Q: A phenylalanine on one of the target's helices sits amid the starting nanobody's binding loops. The target is an addiction module antidote protein of the HigA family, from an Acidobacteriota bacterium, possibly just one domain of it.

Target sequence: MARLKPIHPGEILREEFMVPLHLNANKLALALHVPAPSIYEIVKEERGISAEMALRLGYVFGTTPDFWLNLQSEFDLRVVRNQKEAKVKNQVRPLEVHG

Starting nanobody: QVQLVESGGGSVQAGGSLRLSCAASGNTDSIKTMGWFRQAPGKEREGVAALYSYPNTTYYADSVKGRFTVSLDNAKNTVYLQMNSLKPEDTALYYCAATTRYLLRGLLSASQYDYWGQGTQVTVSA

Predicted starting complex, target first:
Amino acid sequence: MARLKPIHPGEILREEFMVPLHLNANKLALALHVPAPSIYEIVKEERGISAEMALRLGYVFGTTPDFWLNLQSEFDLRVVRNQKEAKVKNQVRPLEVHG
Amino acid sequence: QVQLVESGGGSVQAGGSLRLSCAASGNTDSIKTMGWFRQAPGKEREGVAALYSYPNTTYYADSVKGRFTVSLDNAKNTVYLQMNSLKPEDTALYYCAATTRYLLRGLLSASQYDYWGQGTQVTVSA
């Protein structure tokens, strides 16, 4: 059952925060003190969320920065799993470390 | 539209462990935030732990940090609360709760949650 589709952090920002709060990218960028293109690229799912952006989003929305970083990490891992997990599993074995 | 059923409660001596489960059914894809609450006799219901259904970001009350761990199995729509190093003051009726919103604040505030289970009793003897 395919329940692990990648969900870009920009989708969550757009659909769960900006839309319900009636925020457009320009207003959010002003509140974050960042250039508007940075927000446009995230909500278009063309740019990920950096640690600095996660910190800024945490302050603006009252979440922890970890919320945003965890969204990014889970997205990145799911993308890699979908593309390369079989290859990685065939190439890489656990190290045997004897004490 | 969402039903929550807790299980796993019981009696244990201080220092012991219990694992609570909360099975969600119904429109579970709409759930964004889940939490565990508890209510001791004569006290108000208090938040213990919470997490988002995606990503797995967790929050804990100070009184349980390092002892309790909340987790989610998305495939089974089940939230767990692993309780270690239990103390008599942990004795309470434990409730699972859920809401369809990503809570921005008050993740441990009962008033923020829309769906509730019936509760499971945890009793910790000295």

How do the two meet?

A: All structures and outcomes here are computed, and no experiment backs them. Numbering runs sequentially along each chain, without an antibody scheme. That phenylalanine is the target's Phe67, contacted by the binder's Tyr52 and Pro55 in CDR2 and Tyr102 in CDR3. Each step edits the incumbent, the best design so far.

Q: The first step makes Leu103→Ile and Arg105→Trp in CDR3. Leu103 has no steady target contact, and Arg105 only grazes the target's Gly62. What happens?

A: The pair outperforms the start in silico and becomes the incumbent. Trp105 lies against the target's Tyr59, Phe61 and Gly62 and hydrogen-bonds to the Val60 backbone, while Ile103 brushes Thr63. Elsewhere, the binder gains packing on the target's Thr63, Asp66 and Phe61, but its Tyr54 loses Arg78 and a hydrogen bond to the Ile7 backbone. A broad indole plausibly suits this aromatic patch, though neither edit is tested alone.

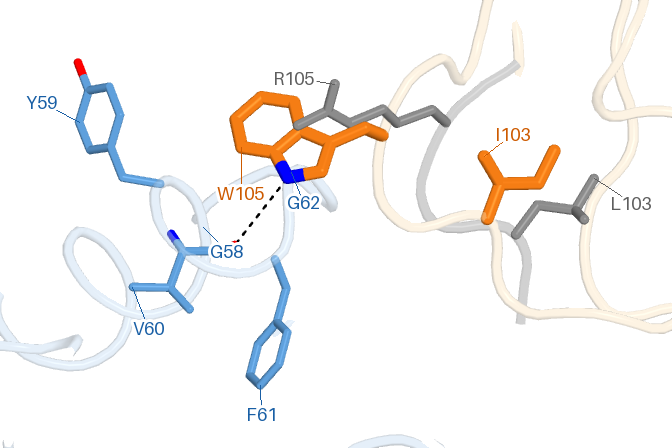
Arg105→Trp and Leu103→Ile near the target's Tyr59, Val60, Phe61 and Gly62, with old side chains gray, new ones orange and target residues blue. These views use one predicted model apiece and draw its polar contacts as dashes; the discussion ignores those that don't recur across predictions.

Q: What about Leu104→Ile? This CDR3 leucine rests on the target's Phe17, Leu21 and Phe61.

A: The calculation favors it, and it is carried forward. Ile104 keeps the same partners, and the binder's Tyr54 regains the target's Arg78. The hydrophobic patch evidently accepts another nonpolar shape, but the contacts say little about why it does better.

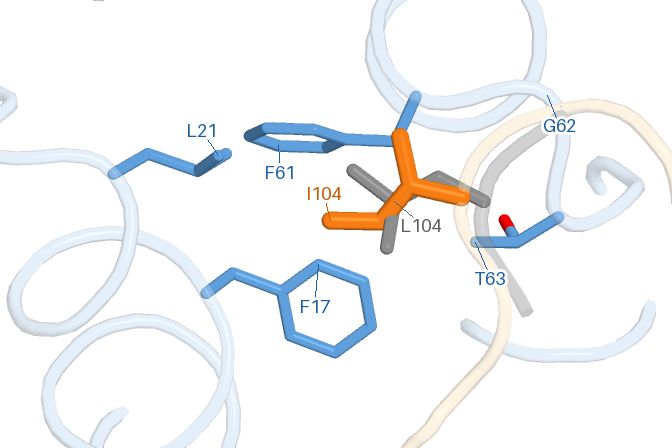
Leu104→Ile beside the target's Phe17, Leu21 and Phe61.

Q: Asp114→Gly changes a CDR3 residue with no steady hold on the target. How does it fare?

A: It underperforms badly in silico, yielding no reliable model of the complex. Lost contacts cannot explain that. Glycine might loosen the loop in this particular sequence, but that is a guess.

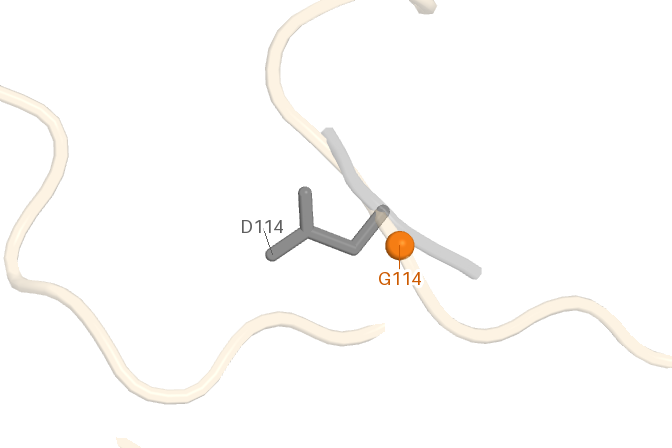
Asp114→Gly, with no target residue near enough to draw.

Q: Next come Tyr54→Phe in CDR2 and Leu107→Met in CDR3. Tyr54 lies against the target's Ile7, Leu71, Glu74 and Arg78, while Leu107 skims Gly62, Thr63 and Thr64.

A: The calculation strongly disfavors the pair and cannot place the binder with confidence. Tyrosine's hydroxyl may suit the charged surroundings of Glu74 and Arg78, but the methionine could equally be responsible.

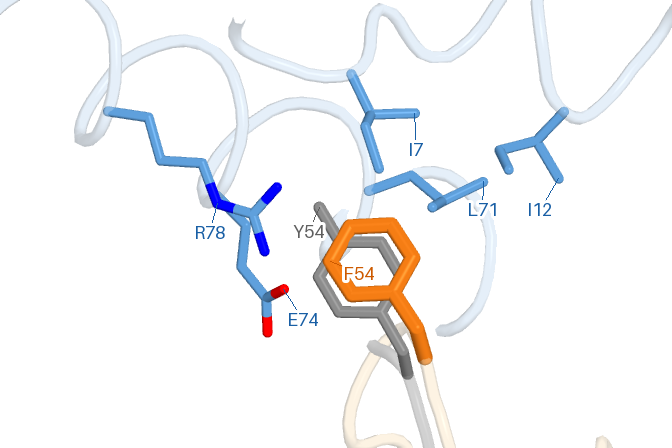
Tyr54→Phe among the target's Ile7, Leu71, Glu74 and Arg78.

Q: And Thr99→Ala, at the start of CDR3, where the threonine makes no lasting target contact?

A: It underperforms the incumbent by a wide margin in silico. Ala99 also stays off the target, yet the interface shifts. The binder's Tyr59 gains a hydrogen bond to Thr64, and Ile104 reaches Gly62 and Thr63. Meanwhile its Tyr52 loses Thr63, and Thr57 stops packing against Asp66 and Phe67. Thr99 may support the loop arrangement from behind.

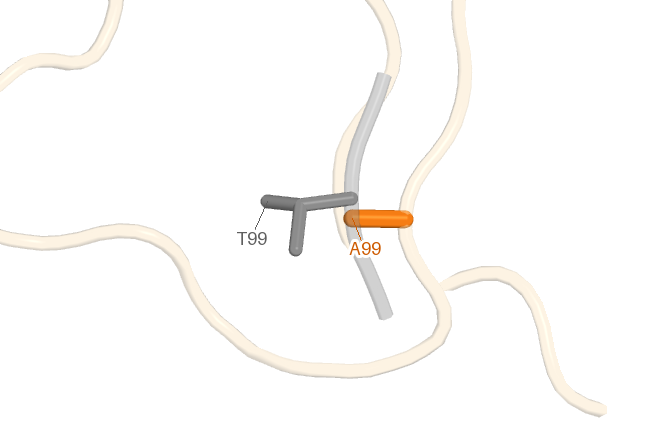
Thr99→Ala, with no target residue within drawing range.

Q: Another step pairs Pro55→Met with Trp105→Val. Pro55 touches the target's Phe67, Asn70 and Leu71. Trp105 covers the target's Tyr59, Phe61 and Gly62, with hydrogen bonds to the backbone at Val60 and Phe61.

A: This is heavily disfavored by the calculation, and no credible docked arrangement emerges. Valine lacks the indole's reach and side-chain hydrogen-bond donor, while methionine gives up proline's rigidity. Either loss could matter.

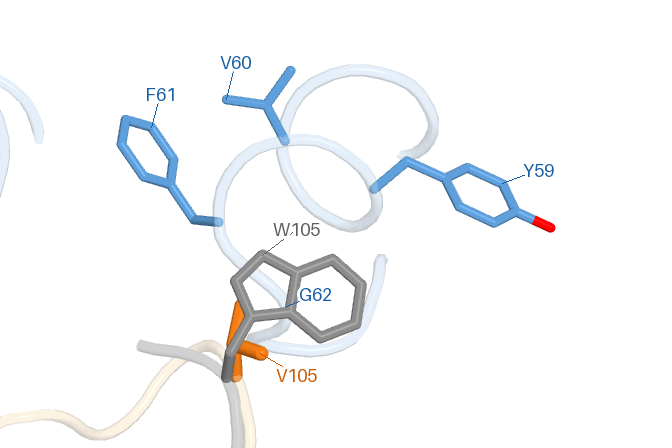
Trp105→Val, laid onto the incumbent's pose, by the target's Tyr59, Val60, Phe61 and Gly62.

Q: What of Tyr52→Leu with Thr57→Asn, both in CDR2? Tyr52 leans on the target's Thr63 and Phe67. Thr57 sits against Asp66 and Phe67 and hydrogen-bonds to Asn70.

A: In silico they underperform severely, leaving the binder's position uncertain. Both edits alter neighbors of Phe67, removing an aromatic ring and threonine's compact branch, so the damage may come from either or both.

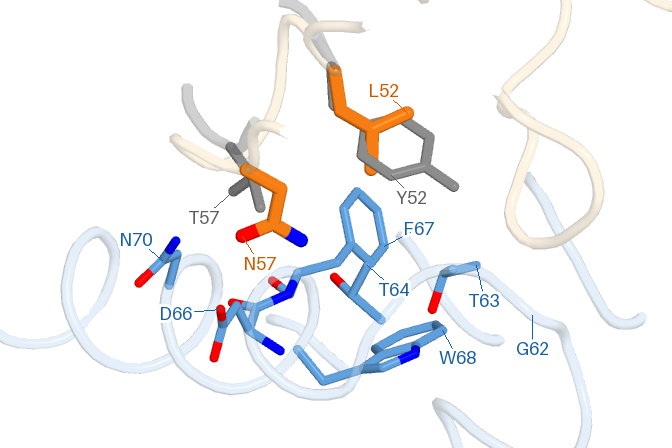
Tyr52→Leu and Thr57→Asn, laid onto the incumbent's pose, near the target's Thr63, Asp66, Phe67 and Asn70.

Q: Now the binder takes Tyr54→Asn, Tyr59→Val and Tyr102→Trp. Its Tyr54 spans the target's Ile7, Leu71, Glu74 and Arg78, its Tyr59 touches Thr64, and its Tyr102 meets Glu16, Phe17 and Phe67.

A: The calculation disfavors the set by a long way and finds no dependable complex. Asparagine and valine offer less surface, and tryptophan may crowd the target's phenylalanines, but their effects cannot be separated.

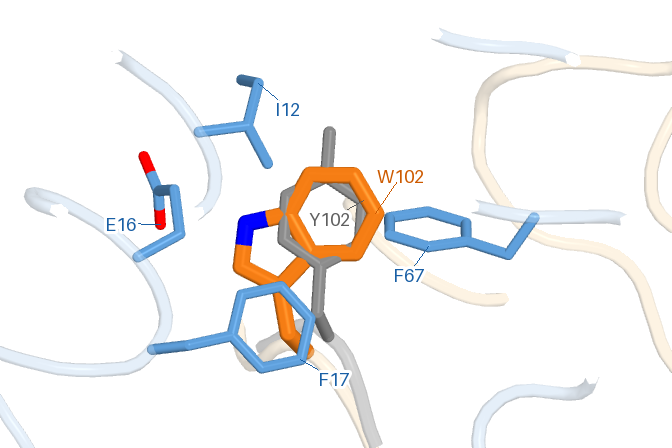
Tyr102→Trp, laid onto the incumbent's pose, beside the target's Glu16, Phe17 and Phe67.

Q: How do Tyr52→His and Tyr102→Asp do? Both tyrosines touch the target's Phe67, with Tyr52 also on Thr63 and Tyr102 on Glu16 and Phe17.

A: They greatly underperform in silico, with no trustworthy pose. Aspartate would put a negative charge near Glu16 and strip cover from the phenylalanines, while histidine is smaller and more polar than tyrosine. Both are plausible causes.

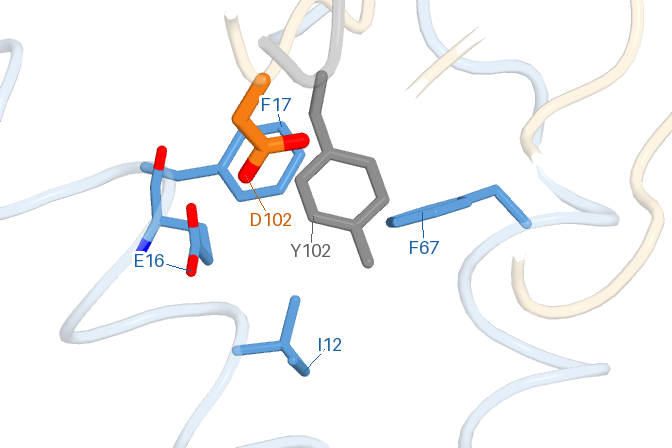
Tyr102→Asp, laid onto the incumbent's pose, near the target's Glu16, Phe17 and Phe67.

Q: Take Tyr52→Val alone, replacing the ring that rests on the target's Thr63 and Phe67.

A: It is strongly disfavored by the calculation, which no longer settles on a placement. This single edit isolates position 52, and suggests that a short nonpolar branch cannot replace tyrosine's flat face.

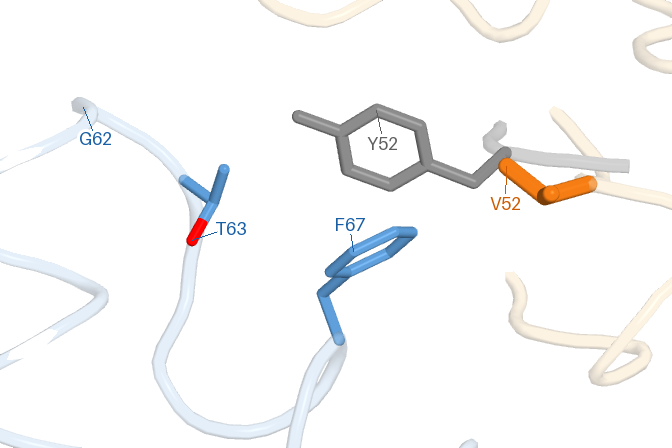
Tyr52→Val by the target's Gly62, Thr63 and Phe67.

Q: And Tyr54→His alone, where tyrosine contacts the target's Ile7, Leu71, Glu74 and Arg78?

A: The variant underperforms sharply in silico, without a convincing bound structure. Histidine keeps a ring, but probably cannot both cover the nonpolar residues and reach the charged ones. Tyrosine's combination of a long ring and a polar tip would also fit the results with phenylalanine and asparagine, though those come with other edits.

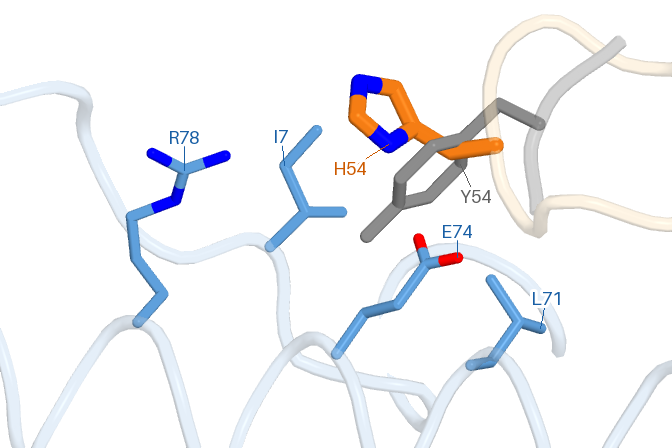
Tyr54→His among the target's Ile7, Leu71, Glu74 and Arg78.

Q: Consider Thr57→Val, Tyr59→Phe and Tyr102→Val in the binder. Thr57 packs against the target's Asp66 and Phe67 and hydrogen-bonds to Asn70. The binder's Tyr59 touches Thr64, and Tyr102 meets Glu16, Phe17 and Phe67.

A: The calculation heavily disfavors them and gives no reliable docking. Each edit removes a hydroxyl, including the one presumably bonded to Asn70, and position 102 also loses its ring. Which loss matters most is unresolved.

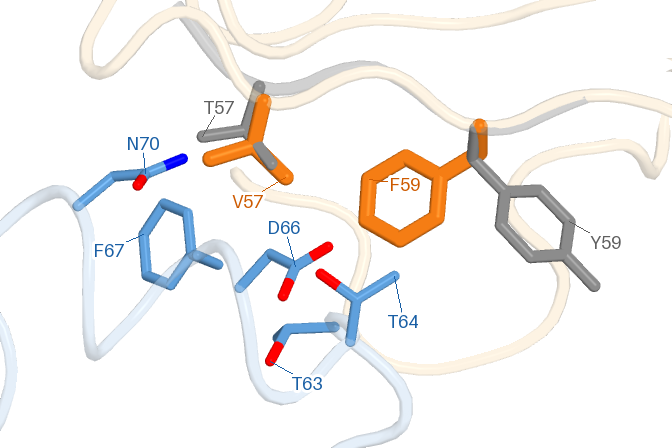
Thr57→Val and Tyr59→Phe, laid onto the incumbent's pose, near the target's Thr64, Asp66, Phe67 and Asn70.

Q: What follows from Ile104→Thr with Trp105→Tyr? Ile104 sits on the target's Phe17, Leu21 and Phe61. Trp105 lies along the target's Tyr59, Phe61 and Gly62 and bonds to the backbone at Val60 and Phe61.

A: The pair falls far behind, underperforming the incumbent in silico. Thr104 keeps only Phe17. Tyr105 hydrogen-bonds to the backbone of the target's Tyr59 and Val60 and still contacts Phe61 and Gly62, but no longer packs against that tyrosine. Hydrogen bonds seemingly do not make up for the lost nonpolar cover.

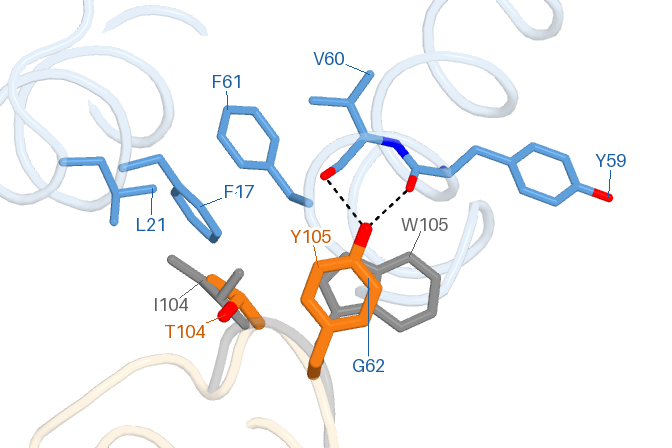
Ile104→Thr and Trp105→Tyr beside the target's Phe17, Leu21, Tyr59, Val60 and Phe61.

Q: Ile103→Pro changes a CDR3 residue that only brushes the target's Thr63. What is the result?

A: The calculation disfavors it. Pro103 has no steady contact, and the neighboring Ile104 loses the target's Phe61. Proline's constrained backbone may pull that neighbor out of position.

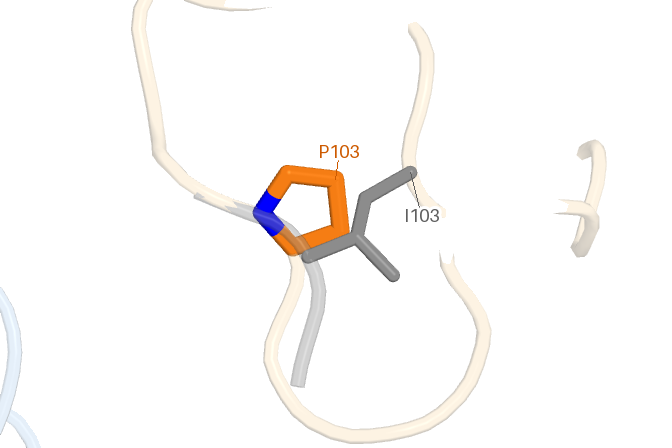
Ile103→Pro, with no target residue close enough to show.

Q: What about Tyr52→Ala, at the position contacting the target's Thr63 and Phe67?

A: In silico it underperforms by a large margin, and the complex becomes uncertain. A methyl group presumably leaves bare the surface that the ring covers, much as valine would.

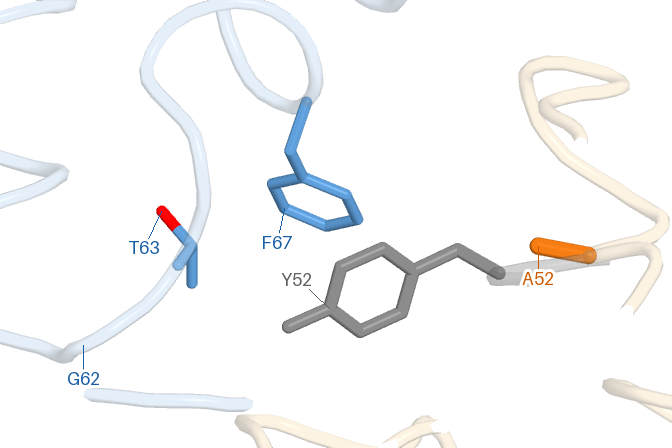
Tyr52→Ala near the target's Gly62, Thr63 and Phe67.

Q: The next step combines Asn56→Gly in CDR2 with Ile104→Met and Asp114→Gly. Asn56 grazes the target's Asn70, Ile104 rests on Phe17, Leu21 and Phe61, and Asp114 has no steady contact.

A: This combination is favored by the calculation and becomes the incumbent. Met104 keeps the same hydrophobic partners, and neither glycine holds the target. The binder's Trp105 loses its hydrogen bond to Val60 and gains a backbone-to-backbone one with Gly62. Flexible methionine may fit the patch well, and Gly56 may ease the CDR2 turn, but no edit can claim the credit. Asp114→Gly, so costly alone, is tolerated in this company, and the contacts do not reveal why.

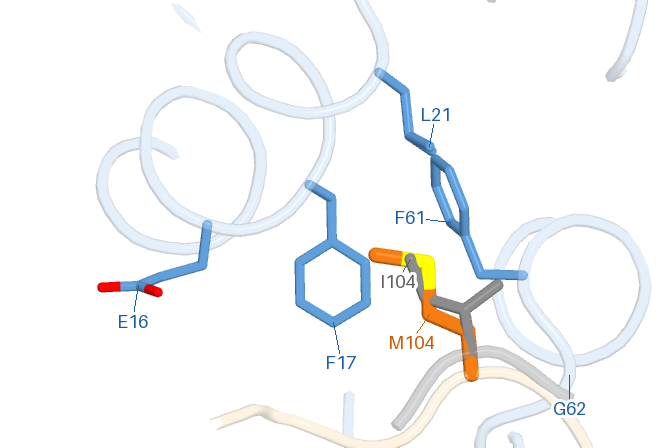
Ile104→Met beside the target's Phe17, Leu21 and Phe61.

Q: And Tyr52→Arg, where the tyrosine still lies against the target's Thr63 and Phe67?

A: It drastically underperforms the new incumbent in silico, with no confident placement. Arginine has length, but is charged and flexible. Together with the other replacements here, this suggests that the spot needs a broad aromatic ring.

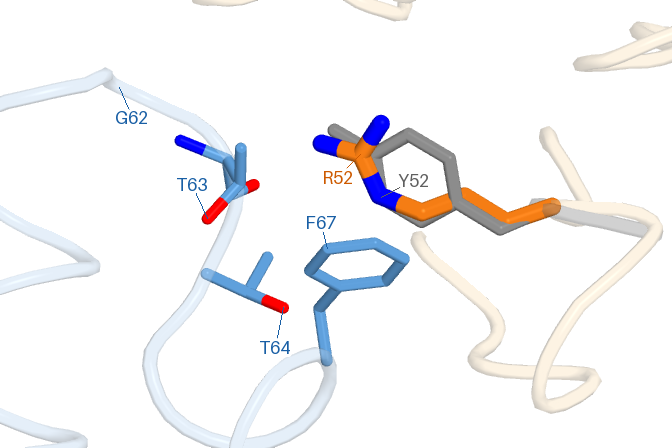
Tyr52→Arg, laid onto the incumbent's pose, near the target's Gly62, Thr63, Thr64 and Phe67.

Q: Which design comes out best overall?

A: The one carrying Asn56→Gly, Leu103→Ile, Leu104→Met, Arg105→Trp and Asp114→Gly. It far outperforms the start in silico, with a confidently predicted interface.

Its sequence: QVQLVESGGGSVQAGGSLRLSCAASGNTDSIKTMGWFRQAPGKEREGVAALYSYPGTTYYADSVKGRFTVSLDNAKNTVYLQMNSLKPEDTALYYCAATTRYIMWGLLSASQYGYWGQGTQVTVSA

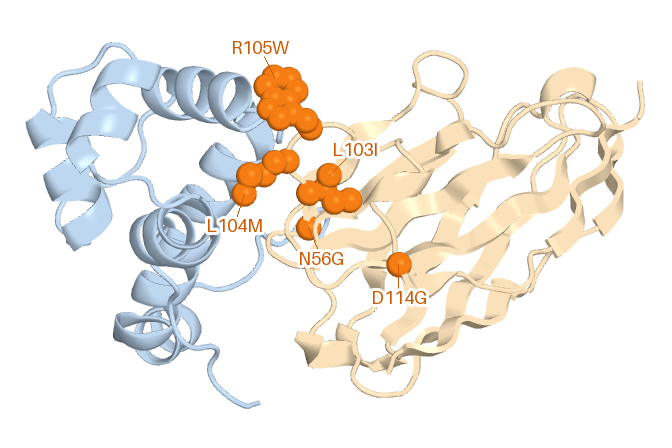
The whole final complex, with the target pale blue, the binder pale orange and side chains that differ from the start as orange spheres.

Q: So what does this target want from a binder?

A: The predictions favor aromatic cover around the target's Phe67 and nonpolar bulk on the neighboring patch. In CDR2, they most clearly favor Tyr52 against Thr63 and Phe67, and Tyr54 across Ile7, Leu71, Glu74 and Arg78. The binder's Pro55, Thr57, Tyr59 and Tyr102 also seem worth keeping, with Thr57 hydrogen-bonding to Asn70, although they are only ever changed alongside other residues.

In CDR3, the favored designs put a sizable hydrophobic side chain, methionine or isoleucine, at 104 against the target's Phe17, Leu21 and Phe61, and tryptophan at 105 along its Tyr59, Phe61 and Gly62.

The predictions argue against shrinking these side chains, replacing them with charged ones, or putting proline at 103. They also counsel care at the binder's Thr99 and Asp114, where a lone edit is costly even without a steady target contact.